Building a nanobody against a bacterial glutaredoxin, one replacement at a time

The target is a glutaredoxin from an unclassified Mesorhizobium, a member of a family of small redox enzymes that work through active-site cysteines. The binder is a nanobody, a single antibody domain that usually grips its target with three loops, CDR1, CDR2 and CDR3. Everything here, from the structures to the effects of each change, is a computed prediction: plausible, but not verified in the laboratory.

Residues are numbered straight along each chain, not by an antibody scheme.

Target sequence: MRKIEIYGRQGCTPCANAKKFCAEHGFNFVYRDVIEDPQARAEMLARNPKATTVPQIFIGDTLVGGYAELSGRPLNELQQMIGE

Starting nanobody: QVQLVESGGGLVQAGGSLRLSCAASGRTLSDDFVGWFRQAPGKEREFVAAIVFSSGSTYYADSVKGRFTISRDNAKNTVYLQMNSLKPEDTAVYYCAADVRDSDSYDPYSLFDYWGQGTQVTVSS

The two are predicted to dock like this:
Amino acid sequence: MRKIEIYGRQGCTPCANAKKFCAEHGFNFVYRDVIEDPQARAEMLARNPKATTVPQIFIGDTLVGGYAELSGRPLNELQQMIGE
Amino acid sequence: QVQLVESGGGLVQAGGSLRLSCAASGRTLSDDFVGWFRQAPGKEREFVAAIVFSSGSTYYADSVKGRFTISRDNAKNTVYLQMNSLKPEDTAVYYCAADVRDSDSYDPYSLFDYWGQGTQVTVSS
Repeated sequence: MRKIEIYGRQGCTPCANAKKFCAEHGFNFVYRDVIEDPQARAEMLARNPKATTVPQIFIGDTLVGGYAELSGRPLNELQQMIGE
Repeated sequence: QVQLVESGGGLVQAGGSLRLSCAASGRTLSDDFVGWFRQAPGKEREFVAAIVFSSGSTYYADSVKGRFTISRDNAKNTVYLQMNSLKPEDTAVYYCAADVRDSDSYDPYSLFDYWGQGTQVTVSS
């Protein structure tokens, strides 16, 4: 069972929306603040070297993208990516 | 306001070395997160290495670990990228970028607020 990882920061509305989206649908997630934790920022950049904005959202090793990409996917596809 | 100017690029043989410099002006870098990115022709820009200017903590993309070293000189307000064991796939324009923690440049979506113009690195086989 794969987890959702959200790399984000305070003051980022799409980052907050991604957390709300996961909570509303009962998806377990881990939130990493890339300002408070420079290791998390470096890890995010290593996982997606093209990233220039937040949020960056992963399911397991798979990059989903930002909030629009997460919330725009059919829920059954997200559930299959999580492995339920 | 921060201005970033890269230098030190050039043509080098595979296996060779180059040292890039990123000189910052406009304000003294402090707790800032400063990084190097690169963009090869026809490819998207990618992360190379980063340093937290105050602490000296460093971070590297997997493709460059063990070959590249990022460092800083606080007195010169400058970040360096030492590139060793260069390969043809390292050929790219190298950009310096900074996330400067002040209210005038703050954008909660962007990871880096300031970018240099880039310096060309060409590695021949």

In the starting pose, CDR3 does much of the work. Its Tyr109 lies against the target's Cys12 and Pro14, and its Leu111 reaches the stretch from Ala51 to Val54 as well as Met44. Binder Asp99 forms a salt bridge with the target's Arg41, while the side chain of binder Arg101 hydrogen-bonds to the backbone of Ile35. Phe33 in CDR1 and Val52 and Tyr59 in CDR2 cover a helical patch of the target around Pro38, Gln39, Arg41 and Ala42. Framework residue Phe47 sits against the target's Leu45 and Pro49. Each round below changes the parent sequence, meaning the best design so far, and the parent moves only when a round beats it.

Round 1 is Pro108Ala. Pro108 is in CDR3, where it touches the target's Gly11. Model says Pro108Ala leaves the interface with the target intact, so the parent sequence stays as it was. The position of Ala108 is not predicted reliably, so its contacts can't be read. Perhaps the proline's small contact with a glycine contributes little.

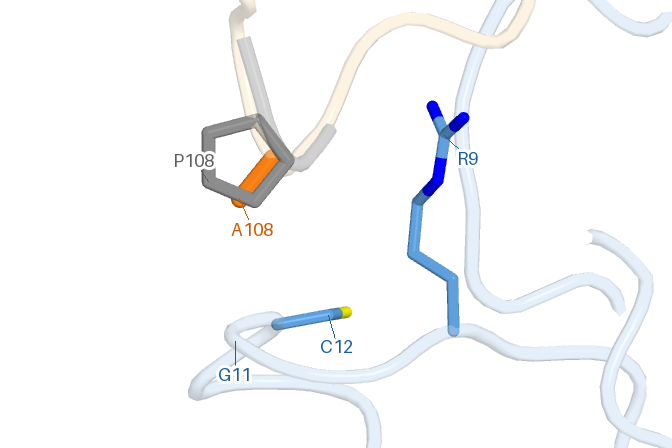
Pro108Ala in close-up, with the old side chain in gray, the new one in orange and the target's Arg9, Gly11 and Cys12 in blue. Only one of the repeated predictions is pictured each time, with dashes for its possible hydrogen bonds; some don't hold up in repeat predictions, and the text doesn't count them.

Round 2 is Tyr59Met. Tyr59, in CDR2, rests on the target's Gln39 and Ala42. Following Tyr59Met, this binder is predicted to bind the target more weakly, and the replacement is dropped. The model gives no trustworthy placement for Met59. A likely reason is the loss of the aromatic ring, since methionine is flexible and has no flat face to offer.

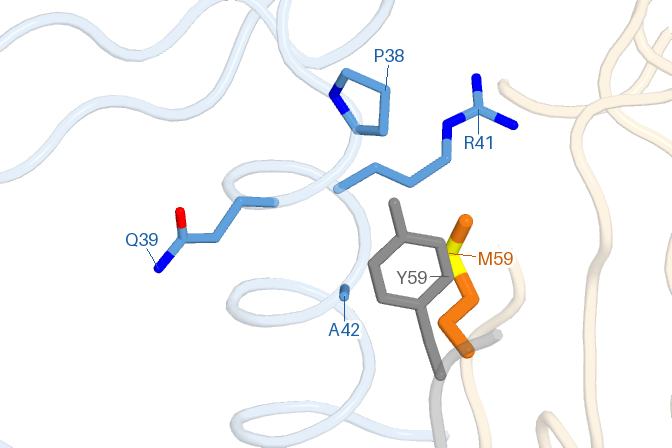
Tyr59Met in close-up, with the target's Pro38, Gln39, Arg41 and Ala42.

Round 3 returns to CDR3 with Pro108Tyr, at the residue that touches the target's Gly11. In terms of predicted binding, Pro108Tyr is neither a gain nor a loss relative to the running best, and the parent sequence is kept. Tyr108 still touches Gly11. The much larger side chain finds no additional partner, which may be why nothing changes.

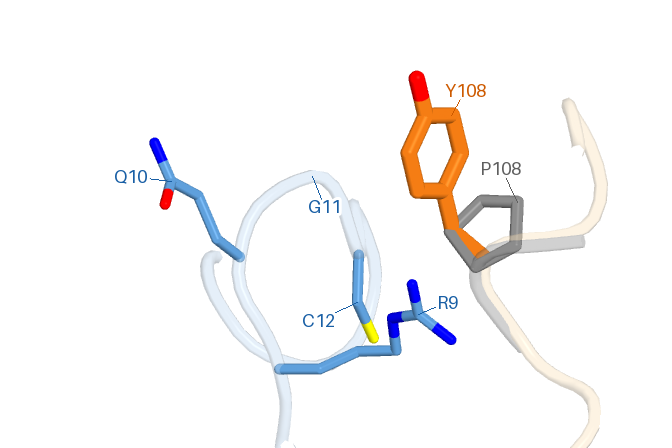
Pro108Tyr in close-up, with the target's Arg9, Gln10, Gly11 and Cys12.

Round 4 is Val52Ser. Val52 is in CDR2 and makes a greasy contact with the target's Pro38. Model says Val52Ser leaves the interface with the target intact, and the parent sequence is unchanged. Ser52, smaller and more polar, has only a marginal touch on Pro38. The valine's contact therefore seems to be one the starting design can spare.

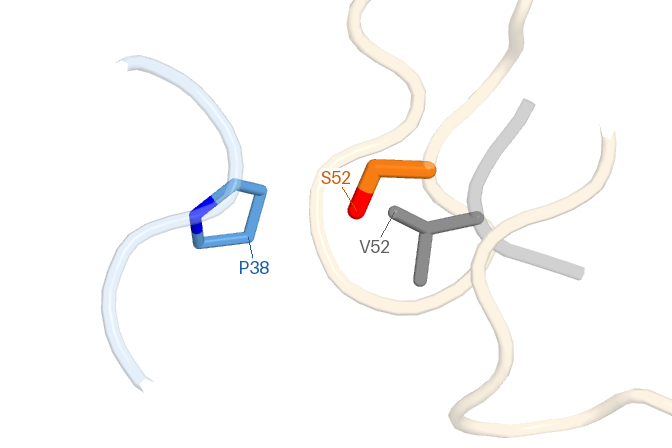
Val52Ser in close-up, with the target's Pro38.

Round 5 is Tyr109Asp. Tyr109, in CDR3, sits against the target's Cys12 and Pro14, and its backbone pairs with the backbone of Val54. Following Tyr109Asp, this binder is predicted to bind the target as strongly as before, so the parent sequence stays. Asp109 loses Cys12 but keeps Pro14 and the backbone pairing with Val54. That surviving pairing, which does not depend on the side chain, may help explain the tolerance.

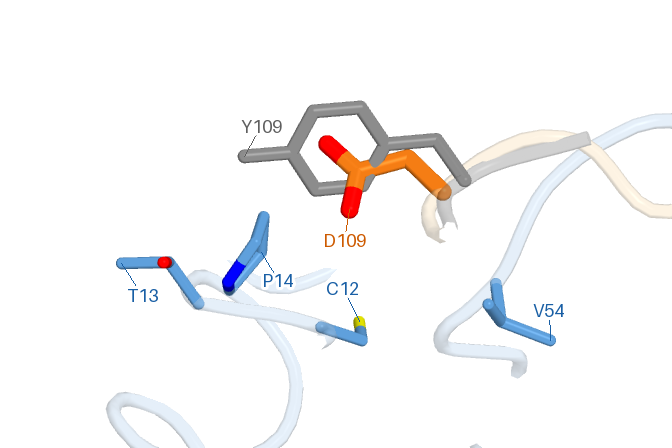
Tyr109Asp in close-up, with the target's Cys12, Thr13, Pro14 and Val54.

Round 6 makes two replacements together, Tyr59Val in CDR2 and Arg101His in CDR3. Tyr59 covers the target's Gln39 and Ala42, and the side chain of Arg101 hydrogen-bonds to the backbone of Ile35. In terms of predicted binding, the pair is a step backward from the running best, and neither is carried forward. Neither new side chain is placed with confidence. Valine lacks tyrosine's ring and histidine is shorter than arginine, so either change could be costly, and this round can't separate them.

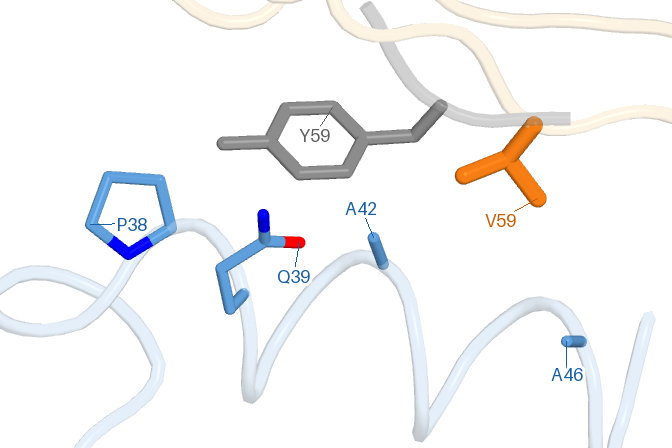
Tyr59Val in close-up, with the target's Pro38, Gln39, Ala42 and Ala46.

Round 7 is another pair, Tyr59Ile in CDR2 and Pro108Leu in CDR3. The old residues touch the target's Gln39 and Ala42 in the first case and Gly11 in the second. Model says the pair weakens the interface with the target, and the parent sequence stays. Again the model is unsure where the new side chains go. Losing the ring at 59 may contribute, though the effect of Pro108Leu is not isolated.

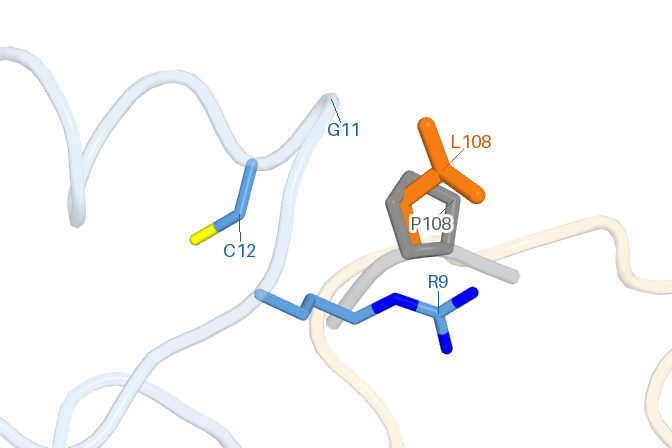
Pro108Leu in close-up, with the target's Arg9, Gly11 and Cys12.

Round 8 is Phe33Gln. Phe33, in CDR1, lies against the target's Pro38 and Arg41. Following Phe33Gln, this binder is predicted to bind the target more weakly, and phenylalanine is retained. Gln33 has no dependable predicted position. The probable reason is that a polar amide is a poor substitute for an aromatic ring against a proline and the side chain of an arginine.

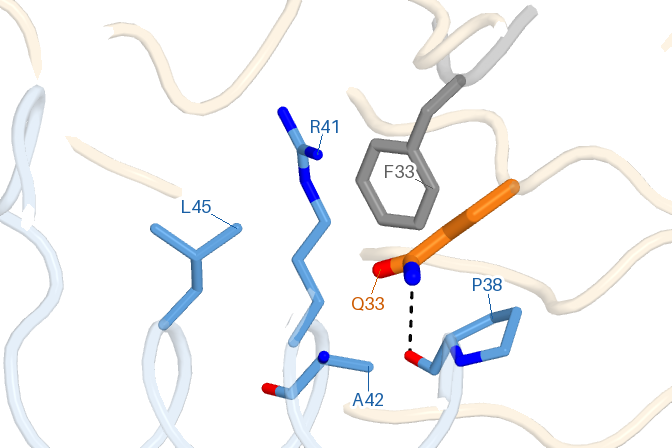
Phe33Gln in close-up, with the target's Pro38, Arg41, Ala42 and Leu45.

Round 9 combines Asp99Thr and Tyr109Ile, both in CDR3. Asp99 forms the salt bridge with the target's Arg41, and Tyr109 touches Cys12 and Pro14 while its backbone pairs with Val54. In terms of predicted binding, the pair is neither a gain nor a loss relative to the running best, so neither is adopted. Thr99 still hydrogen-bonds to Arg41 and touches it, without the charge pairing. Ile109 keeps Pro14 and the Val54 pairing but not Cys12. The contacts that remain may be enough to hold the balance, although opposing effects could also be hidden in the pair.

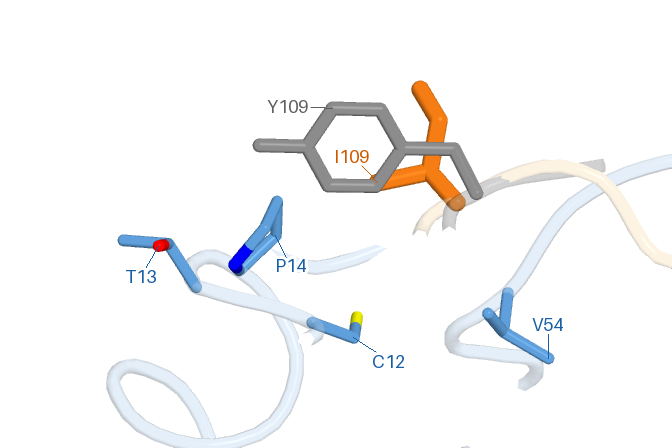
Tyr109Ile in close-up, with the target's Cys12, Thr13, Pro14 and Val54.

Round 10 pairs Ser110Trp with Phe112Tyr, also in CDR3. Ser110 makes only slight contact with the target's Thr52 and Thr53, while Phe112 rests on Leu45. Model says the pair leaves the interface with the target intact, and the parent sequence stands. Trp110 touches Thr53, and its backbone hydrogen-bonds to Arg9; Tyr112 moves to Thr52. Meanwhile, binder Glu44 loses Lys50, and Phe47 loses Leu45 and its backbone bond with Pro49. The new contacts seem to be paid for by old ones in the framework.

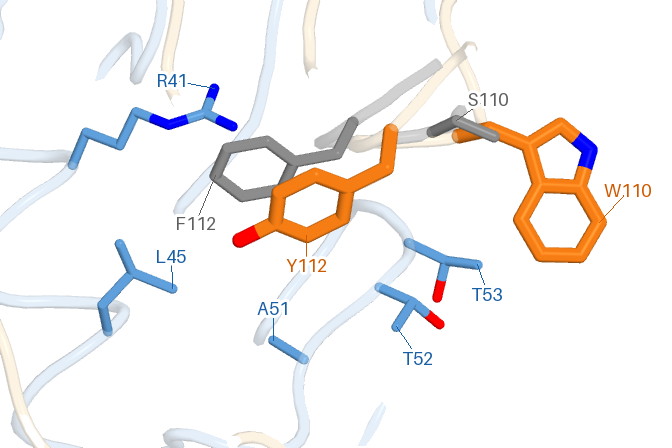
Ser110Trp and Phe112Tyr in close-up, with the target's Arg41, Leu45, Ala51, Thr52 and Thr53.

Round 11 is Tyr109Ser, at the CDR3 residue that touches the target's Cys12 and Pro14. Following Tyr109Ser, this binder is predicted to bind the target as strongly as before, and the parent sequence is kept. Ser109 is too small to hold either side-chain contact, but the backbone pairing with Val54 persists. Binder Asp99 also gains a salt bridge with the target's Arg9, which may offset the loss.

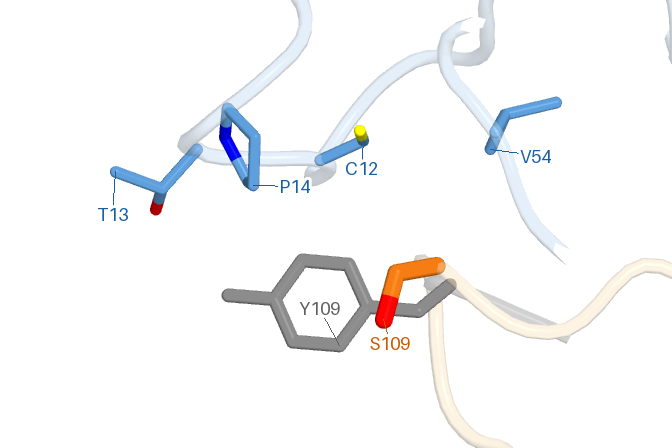
Tyr109Ser in close-up, with the target's Cys12, Thr13, Pro14 and Val54.

Round 12 is Tyr59Asn, at the CDR2 residue that covers the target's Gln39 and Ala42. In terms of predicted binding, Tyr59Asn is a step backward from the running best, and tyrosine remains. Asn59 is not placed reliably. Asparagine is polar but small and has no ring, which again suggests that the aromatic surface matters here.

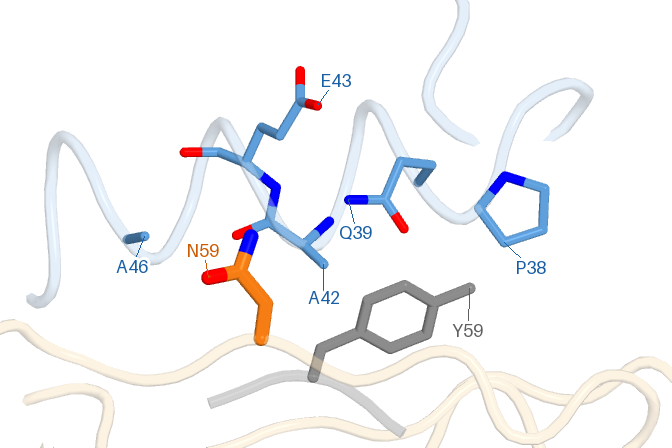
Tyr59Asn in close-up, with the target's Pro38, Gln39, Ala42, Glu43 and Ala46.

Round 13 is Tyr109Leu, at the same CDR3 position beside the target's Cys12 and Pro14. Model says Tyr109Leu strengthens the interface with the target, and leucine joins the parent sequence. Leu109 keeps Cys12, Pro14 and the backbone pairing with Val54. Among the residues tried here, only leucine is predicted to hold on to all of these, so its greasy, mid-sized side chain may simply suit the spot.

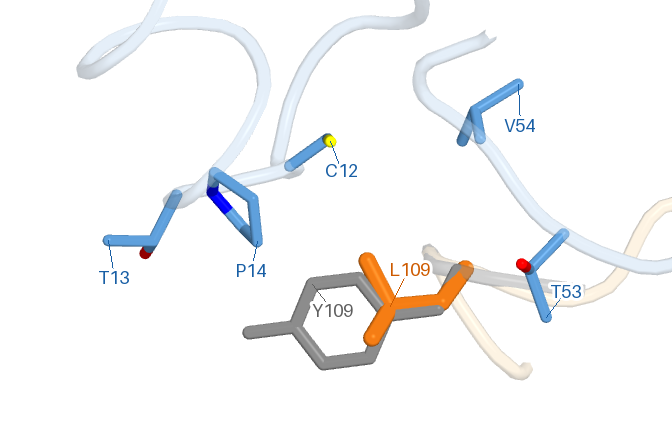
Tyr109Leu in close-up, with the target's Cys12, Thr13, Pro14, Thr53 and Val54.

Round 14 is Asp32Ser. Asp32 is in CDR1, next to Phe33, and has no lasting contact with the target. Following Asp32Ser, this binder is predicted to bind the target far more strongly, and serine is carried forward alongside Leu109. Ser32 doesn't touch the target either, so the contacts don't explain the gain. Removing a negative charge may act indirectly, but that is only a guess.

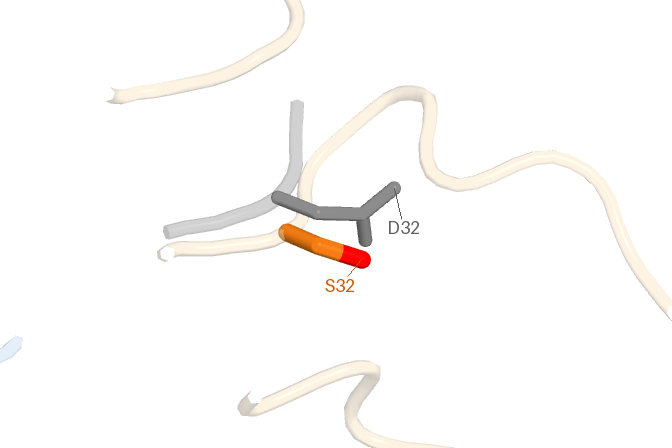
Asp32Ser in close-up, with no target residue near enough to be drawn.

Round 15 is Leu109Asp, made in the new parent sequence, where Leu109 touches the target's Cys12 and Pro14. In terms of predicted binding, Leu109Asp is a large step backward from the running best, and leucine stays. Asp109 keeps Pro14 and the Val54 pairing but loses Cys12. New contacts appear elsewhere, including a salt bridge between binder Asp99 and the target's Arg9, yet they don't compensate. A charged side chain probably gives up the greasy contact that leucine provides.

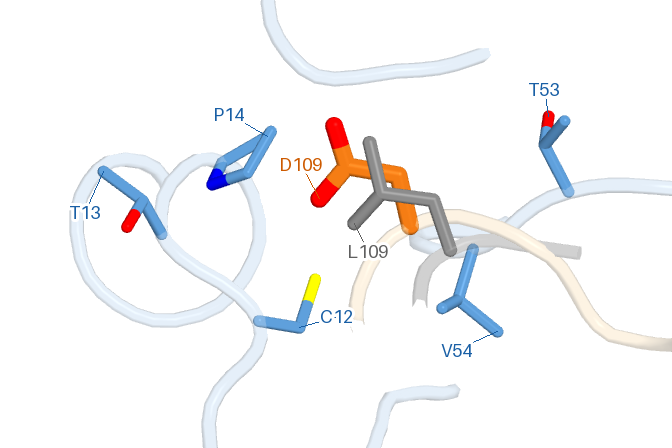
Leu109Asp in close-up, with the target's Cys12, Thr13, Pro14, Thr53 and Val54.

Round 16 joins Asp99Pro and Asp113Tyr, both in CDR3. Asp99 holds the salt bridge with the target's Arg41, while Asp113 has no steady contact. Model says the pair strengthens the interface with the target by a wide margin, and both replacements enter the parent sequence. Pro99 still touches Arg41 without the salt bridge, and Tyr113 now covers Arg41 and Leu45. Nearby, binder Phe47 gains a backbone bond with Pro49. Tyr113's new aromatic surface is a plausible source of the gain, but the two changes were never tested apart.

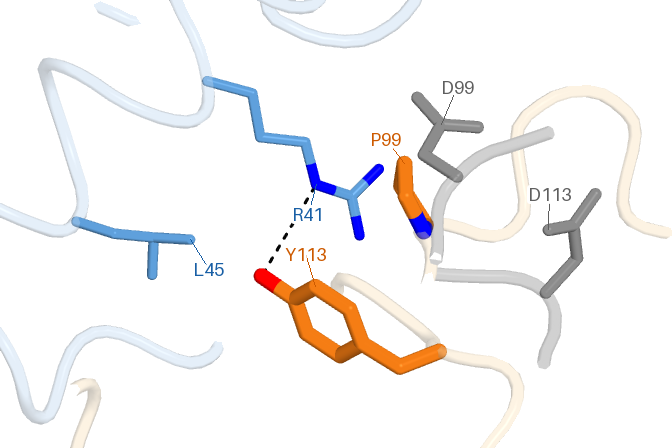
Asp99Pro and Asp113Tyr in close-up, with the old binder laid onto the new pose and the target's Arg41 and Leu45 drawn.

Round 17 is Arg101Met. In CDR3, the side chain of Arg101 hydrogen-bonds to the backbone of the target's Ile35. Following Arg101Met, this binder is predicted to bind the target far more weakly, and arginine is kept. Met101 does touch Ile35, Pro38 and Arg41, but it can't replace the hydrogen bond. Phe47 also loses its backbone bond with Pro49. The polar bond appears to be worth more than the added greasy contact.

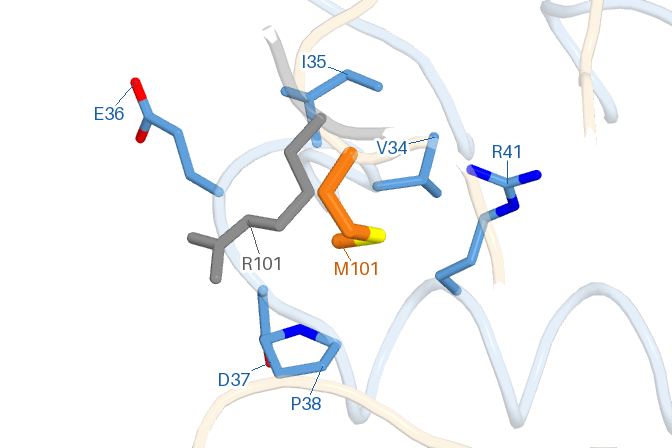
Arg101Met in close-up, with the target's Val34, Ile35, Glu36, Asp37, Pro38 and Arg41.

Round 18 pairs Phe112Met with Tyr113His in CDR3. In the parent sequence, the backbone of Phe112 hydrogen-bonds to the target's Arg41, and Tyr113 covers Arg41 and Leu45. In terms of predicted binding, the pair is a large step backward from the running best, and neither is adopted. Met112 is left with a faint touch on Arg41, and His113 has no steady contact. Losing tyrosine's larger ring may be part of the cause, but the pair leaves the blame shared.

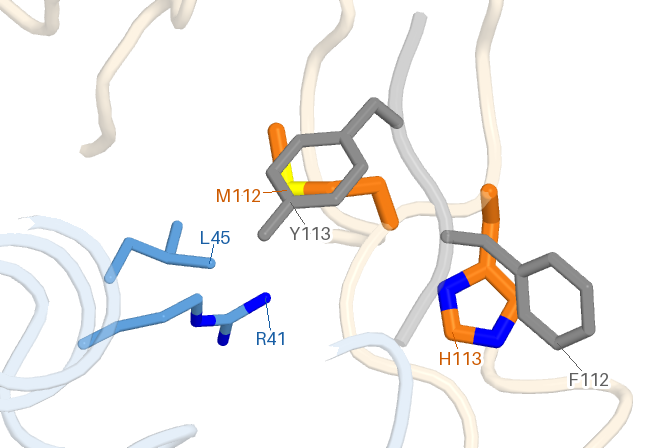
Phe112Met and Tyr113His in close-up, with the target's Arg41 and Leu45.

The best design overall is therefore the parent sequence from round 16, which carries Asp32Ser, Asp99Pro, Tyr109Leu and Asp113Tyr. It is predicted to bind far more strongly than the starting nanobody.

Final nanobody: QVQLVESGGGLVQAGGSLRLSCAASGRTLSDSFVGWFRQAPGKEREFVAAIVFSSGSTYYADSVKGRFTISRDNAKNTVYLQMNSLKPEDTAVYYCAAPVRDSDSYDPLSLFYYWGQGTQVTVSS

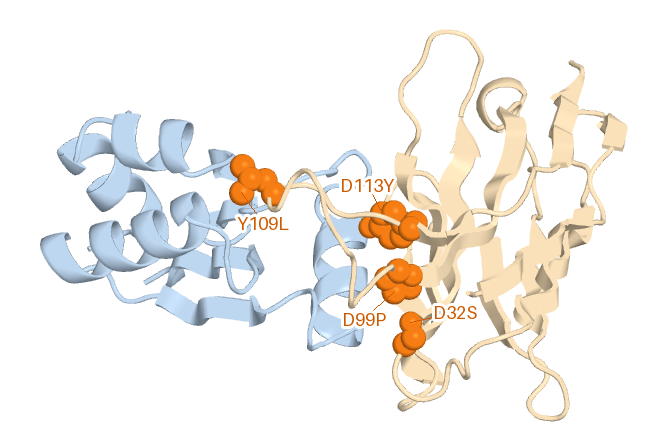
The whole final complex, with the target in pale blue, the binder in pale orange and the side chains that differ from the start shown as orange spheres.

What does this target want from a binder? On its helical patch around Pro38, Gln39, Arg41 and Ala42, the predictions favor aromatic side chains: phenylalanine at binder position 33 and tyrosine at 59. Every round that removed Tyr59 was predicted to weaken binding, twice as a single change. Val52 nearby looks more forgiving, at least in the starting design.

Beside the target's Cys12 and Pro14, the predictions favor leucine at position 109. Tyrosine, serine and aspartate there all rank lower, as does isoleucine, though it was tried only alongside Asp99Thr. At position 101, they favor an arginine that can hydrogen-bond to the backbone of Ile35; a greasy methionine is a poor trade despite its extra contacts.

Around Arg41 and Leu45, tyrosine at 113 looks promising, and the salt bridge from Asp99 seems dispensable. Both readings stay tentative because those changes came in pairs. Position 108 tolerates alanine or tyrosine, so it is an unlikely place to look for gains. Serine at 32 is strongly favored for reasons the contacts don't reveal, a reminder that a residue can matter without touching the target.

What to avoid, then, is trading away the aromatic rings at 33 and 59, putting a charge at 109, or giving up the hydrogen bond from Arg101.